Researcher: A phenylalanine stands out from one strand of the target, a DUF7480 domain-containing protein from an unclassified Pseudomonas. The binder is a nanobody, numbered sequentially along its chain.

Target: MMNKPLVLAAVILVGGCHGGAHAPQAYRAQVAAENGQLCVTLPDTRPGEYLRSLNIEDATTPRQGRVLGYPWQPGQYQPAAAGQCLPLLGYGFEAGHRYNLAVTVAVPDAQAGNGIGSGRFFSASFTLQGQPGAWQVVGEGR

Starting nanobody: QVQLVESGGGLVQPGRSLRLSCAASGYDLSLLFMAWYRQAPGKQRELVASIANDGLTMYADSVKGRFTISRDNGKNTVYLQMNSLKPEDTAVYYCNVILRDYWGQGTQVTVSS

A model of the two together, with the target as the first chain:
């Protein structure tokens, strides 16, 4: 059931979405191993954007999700620097597991009820092999 | 398995409102990062709005100020309130669990005089 892009007489068009084909995402995070360390980077961030949350689902059975927050108060915001490895906040990755993640960035706004004026997210999926200090990002990661 | 069912679409005149619902089963929505996408005929699917599991909402520029995404965790449901509808909003609307890449079947919205 799934479908994609444009095929076709009926693409996809028998209800649903697309296969192998990933639904368009507004923005993608990039995930790699650098010197054995897991590195998540955000391309194309904008001035004034700060890291807000790291949302991770371990998609290996049983599935488990976690939301980890970056400091979100004046004087402690962490800039969302494009292309730099972001802090992973001590999340315990495990070898052989498949993960989905989303990183949210936001522009602080003291007049908004939650202190957030606008936001975007970046997402990725990947499979992790190896061990801490010697990770490999493998499988169908994006 | 997570199952998502969208509802609330229909045919309406420009300027009117619709409220879409996305009911989830098989997983607790309070743990999920949800989005609404739409796909018009002949076009790629595009992000419309998202709501993170901490409540942060984000919108495409084309719908800001007109659409509102929200979540009722007690009903395991995500909503899209669509006000001031325009013909350009005509599309099939899908909800999606971003972190799990699961999609619903979609609900058609047609805005036409």

Modeller: That is the target's Phe121, beside Ala102 and Thr104, with Arg52 and Glu57 further across the strands. Every structure and outcome here is computed, so however plausible, none is a measurement.

Researcher: The binder's Arg100, in CDR3, touches target Glu57 and lies near the like-charged Arg63. What would you expect from arginine 100 to lysine?

Modeller: Expect weaker binding, likely, with no reliable pose. Lysine keeps the charge, so charge alone seems insufficient here.

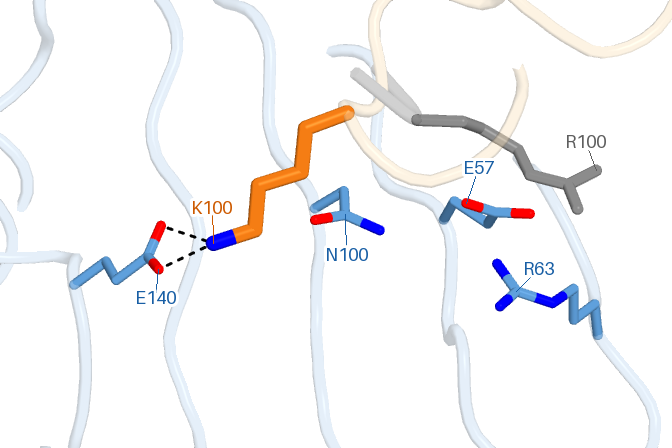
Arginine 100 to lysine near target Glu57 and Arg63, with the old side chain gray, the new orange and target residues blue. Only one of the repeated predictions is pictured each time, with dashes for its possible hydrogen bonds; some don't hold up in repeat predictions, and the text doesn't count them.

Researcher: Leu56, in CDR2, rests on target Thr104 and Ile116. Verdict on leucine 56 to serine with arginine 100 to glutamate?

Modeller: Predicted detrimental, and the placement is uncertain. Serine offers less nonpolar surface and glutamate may repel target Glu57, but the effects can't be separated.

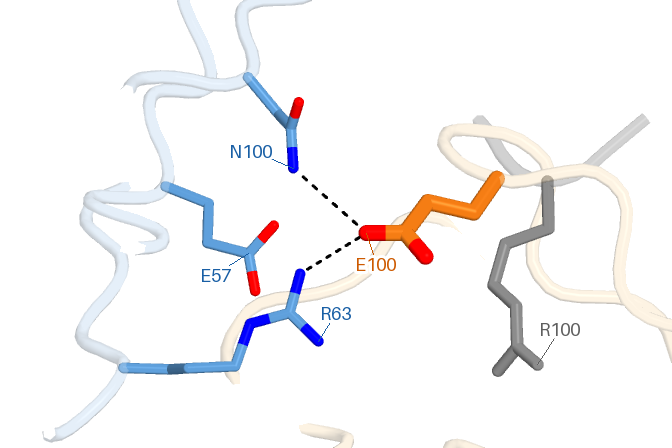
Arginine 100 to glutamate near target Glu57, Arg63 and Asn100.

Researcher: Phe33, in CDR1, lies against target Ala102, Thr104 and Phe121, while Ser50, in CDR2, grazes Phe121. What happens with phenylalanine 33 to tyrosine plus serine 50 to histidine?

Modeller: Predicted binding stays about level. The binder shifts, Tyr33 touches target Asn55 and Ala102 and hydrogen-bonds to Thr104, and His50 meets Phe121. Binder residues 33 and 58 leave that ring, so gains may offset losses. Neither replacement is kept.

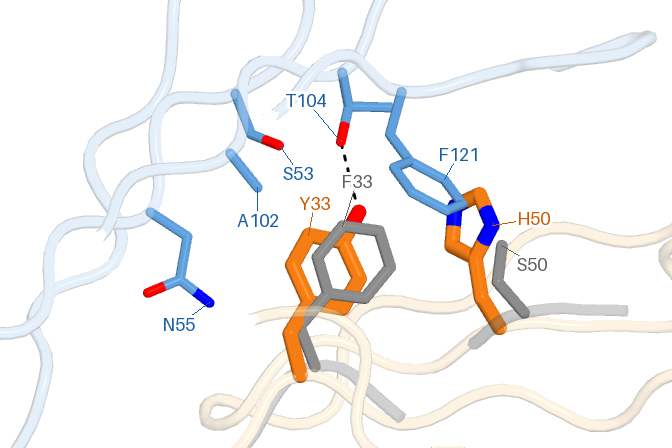
Phenylalanine 33 to tyrosine and serine 50 to histidine near target Asn55, Ala102, Thr104 and Phe121.

Researcher: Asn53, in CDR2, touches target Val67. Does asparagine 53 to isoleucine enhance affinity?

Modeller: Yes, predicted affinity is enhanced, and this becomes the working design. Ile53 contacts target Val67 and Asn55, and a nonpolar side chain probably suits the valine better. The binder's Arg100 also escapes the charge of target Arg63.

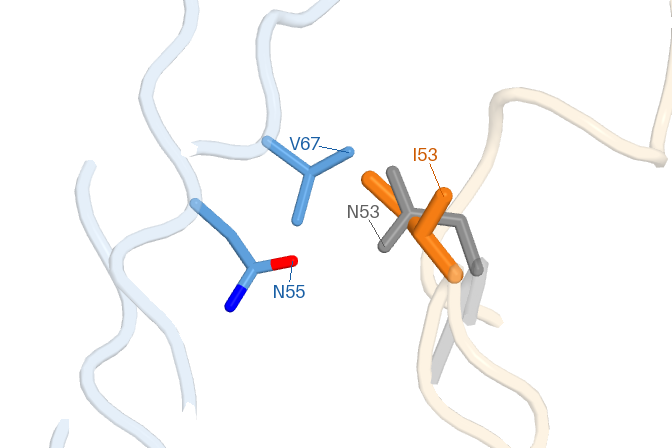
Asparagine 53 to isoleucine near target Asn55 and Val67.

Researcher: Now Phe33 also reaches target Asn55, and Arg100 touches Pro62 and forms a salt bridge with Glu57. What would you expect from phenylalanine 33 to tyrosine with arginine 100 to valine?

Modeller: Expect much weaker binding, with no dependable pose. Valine cannot pair with target Glu57, though the tyrosine may share the blame.

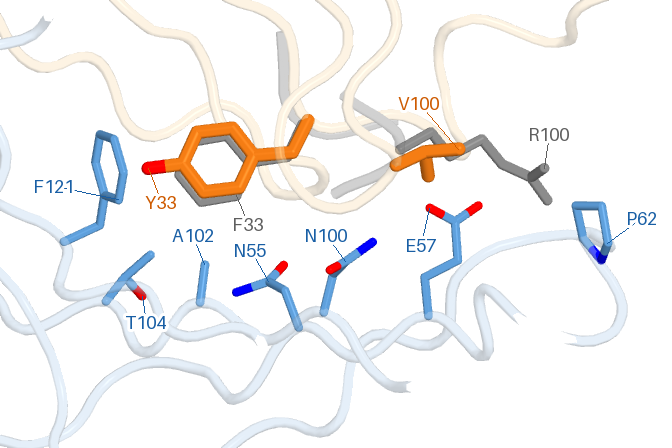
Phenylalanine 33 to tyrosine and arginine 100 to valine, overlaid near target Glu57, Thr104 and Phe121.

Researcher: Ile98, in CDR3, leans on target Phe121. Verdict on isoleucine 98 to histidine with arginine 100 to tyrosine?

Modeller: Strongly detrimental in the prediction, which settles on no pose. The mutant puts a polar group beside Phe121 and removes the Glu57 salt bridge, and either could matter.

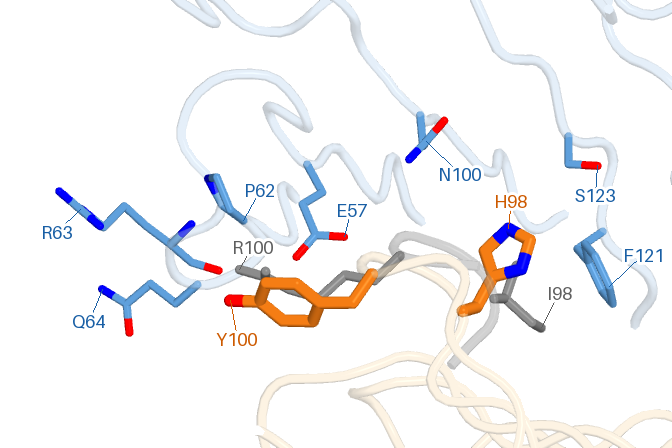
Isoleucine 98 to histidine and arginine 100 to tyrosine, overlaid near target Glu57 and Phe121.

Researcher: Asp54, in CDR2, forms a salt bridge with target Arg52. What happens in the aspartate 54 to asparagine mutant?

Modeller: Predicted binding goes down. Asn54 only brushes target Val67, and the binder moves. Its Tyr27 gains target Arg63 and its Lys64 hydrogen-bonds to the Gly117 backbone, but Phe33 loses Thr104 and Phe121. The charge may help hold this pose.

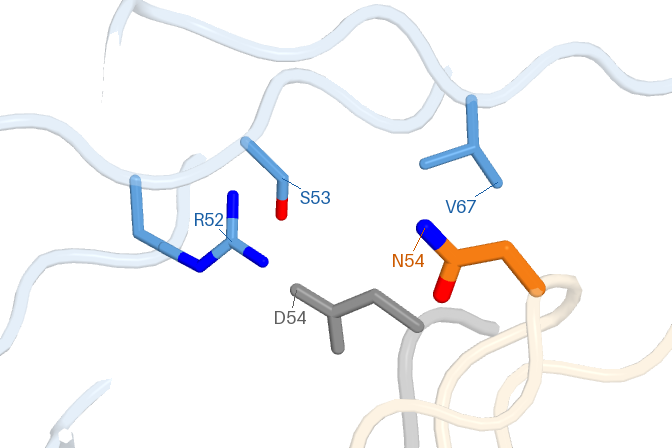
Aspartate 54 to asparagine near target Arg52, Ser53 and Val67.

Researcher: Does arginine 100 to phenylalanine alone, at the contact with target Glu57 and Pro62, enhance affinity?

Modeller: No, predicted affinity is greatly diminished, and no convincing complex emerges. A nonpolar ring probably leaves the target's carboxylate without a partner.

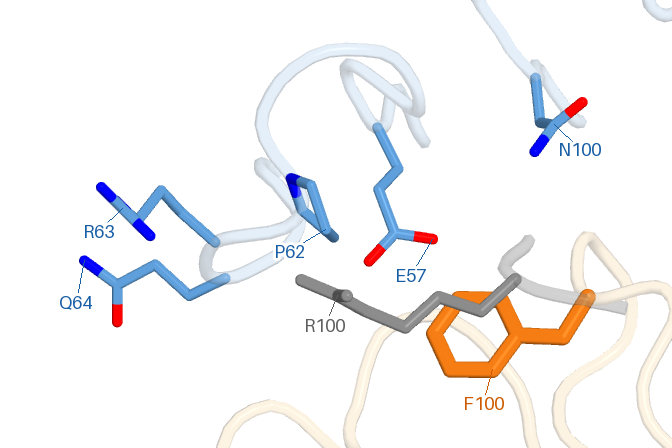
Arginine 100 to phenylalanine, overlaid near target Glu57, Pro62 and Arg63.

Researcher: What would you expect from phenylalanine 33 to asparagine, where the ring covers target Asn55, Ala102, Thr104 and Phe121?

Modeller: Expect far weaker binding, without a trustworthy pose. A small amide presumably cannot cover that broad, largely nonpolar patch.

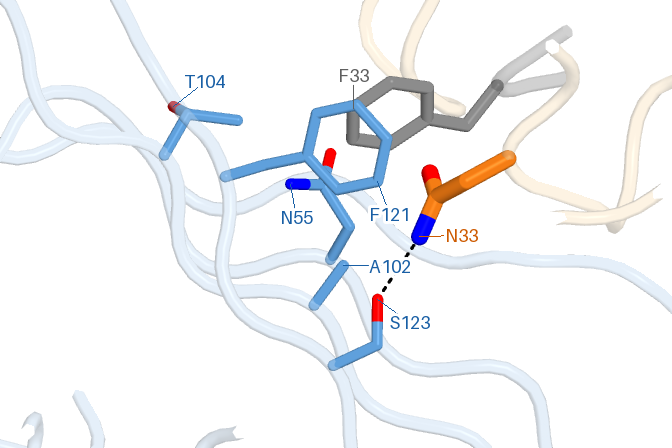
Phenylalanine 33 to asparagine near target Asn55, Ala102, Thr104 and Phe121.

Researcher: Met58, in CDR2, runs along target Gly119, Arg120 and Phe121. Verdict on methionine 58 to arginine?

Modeller: Predicted to be very detrimental, with the placement unresolved. A positive charge likely sits badly between the target's arginine and its aromatic ring.

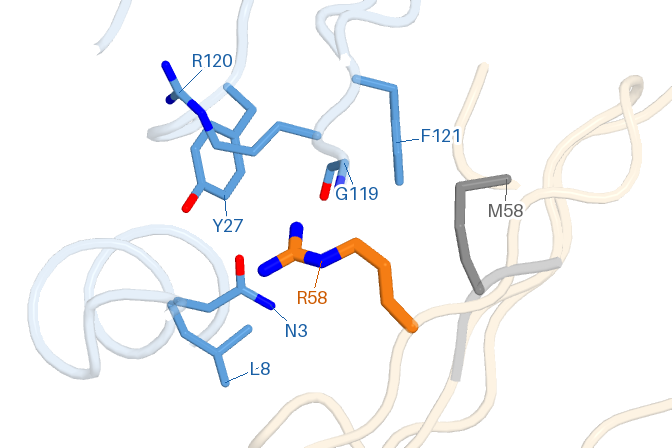
Methionine 58 to arginine near target Gly119, Arg120 and Phe121.

Researcher: What happens with phenylalanine 33 to tyrosine plus aspartate 54 to asparagine, altering the contacts with target Phe121 and Arg52 together?

Modeller: Predicted binding drops sharply, and no firm pose remains. That is worse than Asn54 alone, suggesting the tyrosine adds a cost here.

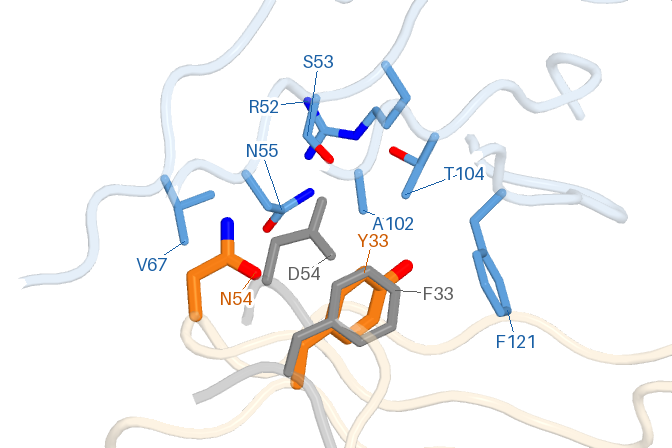
Phenylalanine 33 to tyrosine and aspartate 54 to asparagine near target Arg52, Thr104 and Phe121.

Researcher: Phe33 and, faintly, Ser50 both meet target Phe121. Does phenylalanine 33 to glycine with serine 50 to isoleucine enhance affinity?

Modeller: No, computed affinity is much diminished, and the pose is doubtful. Glycine probably leaves a gap that the isoleucine cannot fill.

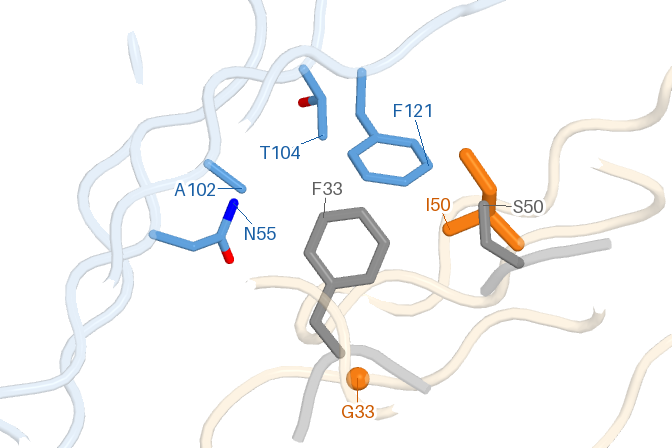
Phenylalanine 33 to glycine and serine 50 to isoleucine near target Ala102, Thr104 and Phe121.

Researcher: Leu31, in CDR1, just reaches target Gln64. What would you expect from leucine 31 to isoleucine with phenylalanine 33 to lysine?

Modeller: Expect a large loss of binding, with no credible pose. A charge replacing the ring over target Ala102 and Phe121 is the likelier cause, though it isn't isolated.

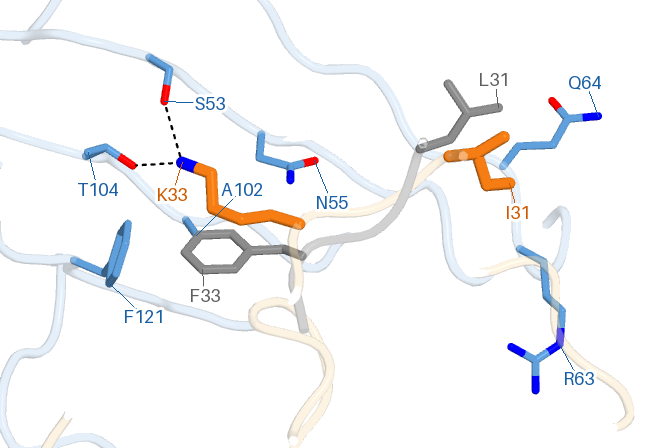
Leucine 31 to isoleucine and phenylalanine 33 to lysine near target Gln64, Ala102 and Phe121.

Researcher: Verdict on phenylalanine 33 to tyrosine by itself, over that same patch?

Modeller: Detrimental, as modelled. Tyr33 retains only target Asn55. The binder shifts, its Asp54 loses the Arg52 salt bridge, and its Met58 leaves Arg120. The hydroxyl seems hard to accommodate among these neighbours.

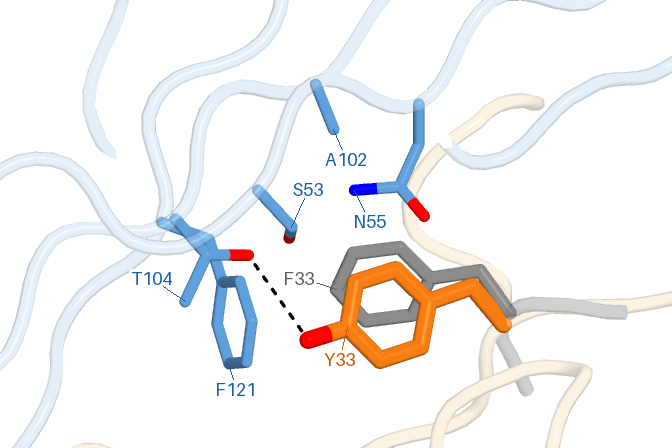
Phenylalanine 33 to tyrosine near target Asn55, Ala102, Thr104 and Phe121.

Researcher: Ile98 still meets target Phe121, and Arg100 pairs with Glu57. What happens with isoleucine 98 to valine plus arginine 100 to glutamine?

Modeller: Predicted binding goes up, and both enter the working design. In a shifted pose, Val98 keeps Phe121, Gln100 touches Glu57, and the binder's framework Tyr37 hydrogen-bonds to target Gln25. A neutral amide may suit an acid with Arg63 nearby, but neither replacement can take sole credit.

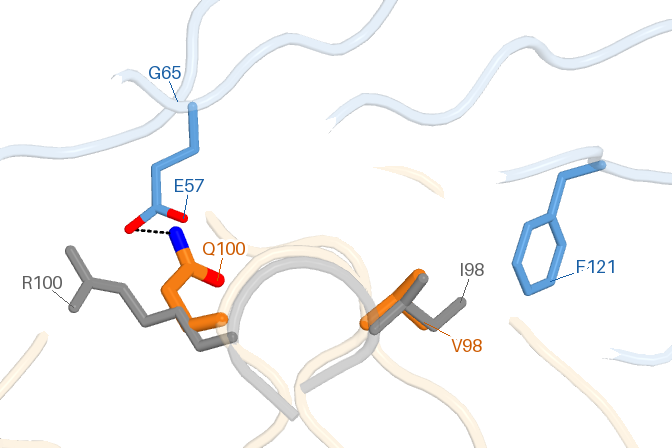
Isoleucine 98 to valine and arginine 100 to glutamine, overlaid near target Glu57, Gly65 and Phe121.

Researcher: Phe33 keeps its patch, and Met58 now touches target Thr104 as well as Gly119, Arg120 and Phe121. Does phenylalanine 33 to tyrosine with methionine 58 to leucine enhance affinity?

Modeller: Yes, the prediction improves, and both are carried forward. Tyr33 holds target Asn55, Ala102, Thr104 and Phe121, while Leu58 gives up only Phe121. As the binder resettles, its Ala35 and Tyr37 reach that ring, and Tyr37 meets target Tyr27. The Gln25 hydrogen bond, the Arg52 salt bridge and binder Leu99's contact with Asn55 disappear. Tyrosine's value apparently depends on its surroundings, which now include Leu58, Val98 and Gln100.

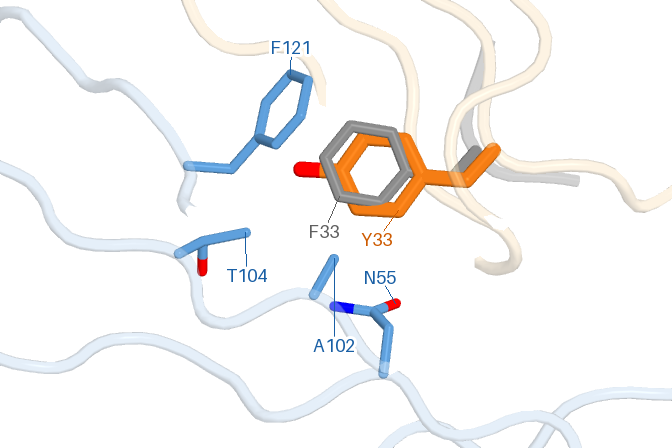
Phenylalanine 33 to tyrosine near target Asn55, Ala102, Thr104 and Phe121.

Researcher: Leu56 now rests on target Arg52, and Val98 on Phe121. What would you expect from leucine 56 to glycine with valine 98 to glutamate?

Modeller: Expect much weaker binding, with no stable placement. Losing the leucine's packing could hurt, as could burying a charge beside Phe121.

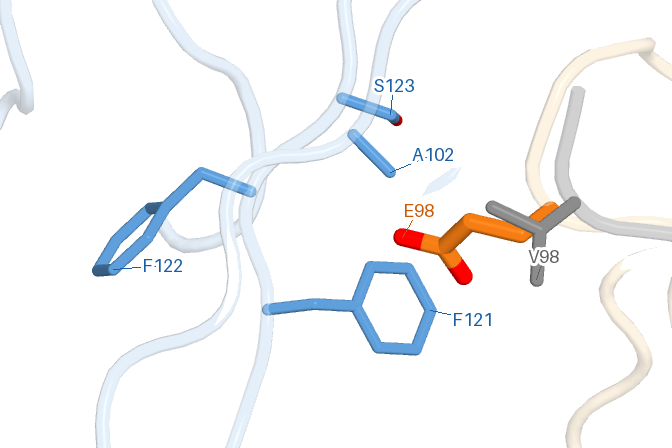
Valine 98 to glutamate, overlaid near target Ala102, Phe121 and Ser123.

Researcher: Asp54 now lies against target Val67. Verdict on aspartate 54 to isoleucine?

Modeller: Predicted to be heavily detrimental, leaving the pose undetermined. The contacts don't explain it, since the salt bridge is already gone. Aspartate may help shape the CDR2 turn.

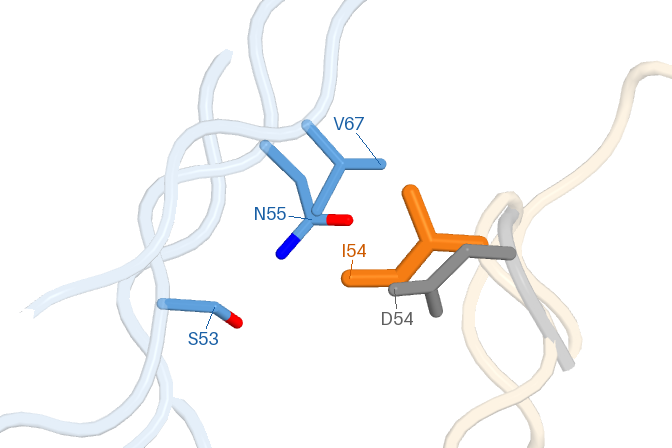
Aspartate 54 to isoleucine, overlaid near target Ser53, Asn55 and Val67.

Researcher: Which design comes out best overall?

Modeller: The one carrying Tyr33, Ile53, Leu58, Val98 and Gln100. Its modelled interface is confident, and its predicted binding is far better than at the start.

Final nanobody: QVQLVESGGGLVQPGRSLRLSCAASGYDLSLLYMAWYRQAPGKQRELVASIAIDGLTLYADSVKGRFTISRDNGKNTVYLQMNSLKPEDTAVYYCNVVLQDYWGQGTQVTVSS

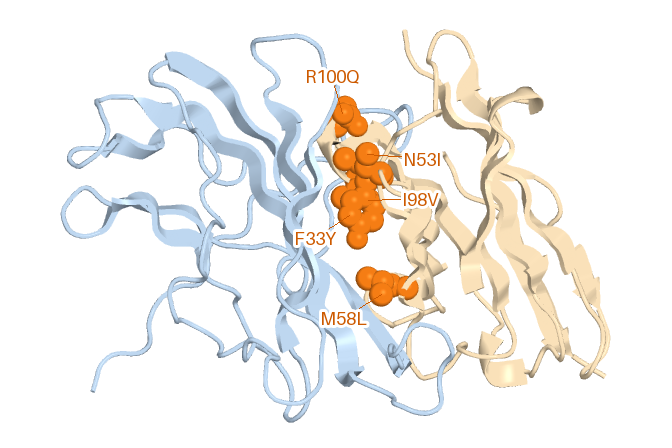
The final complex, with the target pale blue, the binder pale orange and side chains that differ from the start as orange spheres.

Researcher: What does this target want from a binder?

Modeller: The predictions favor enclosing target Phe121 with uncharged side chains, here the binder's Tyr33, Ala35, Tyr37, Leu47, Ser50 and Val98. Position 33 needs an aromatic ring, with tyrosine favored only in suitable surroundings. Aliphatic residues suit position 53 against target Val67, position 58 along Gly119 and Arg120, and probably positions 56 and 98. At position 100, glutamine supplies a hydrogen bond to target Glu57. The binder's Tyr59 and Leu99 add backbone hydrogen bonds to target Gly119 and Asn100, while its Lys64 and Trp103 hold the flanking loops.

The predictions disfavor small or charged residues at 33, arginine at 58, polar residues at 98, hydrophobic residues at 100 and replacing Asp54, although several of those lessons rest on paired replacements.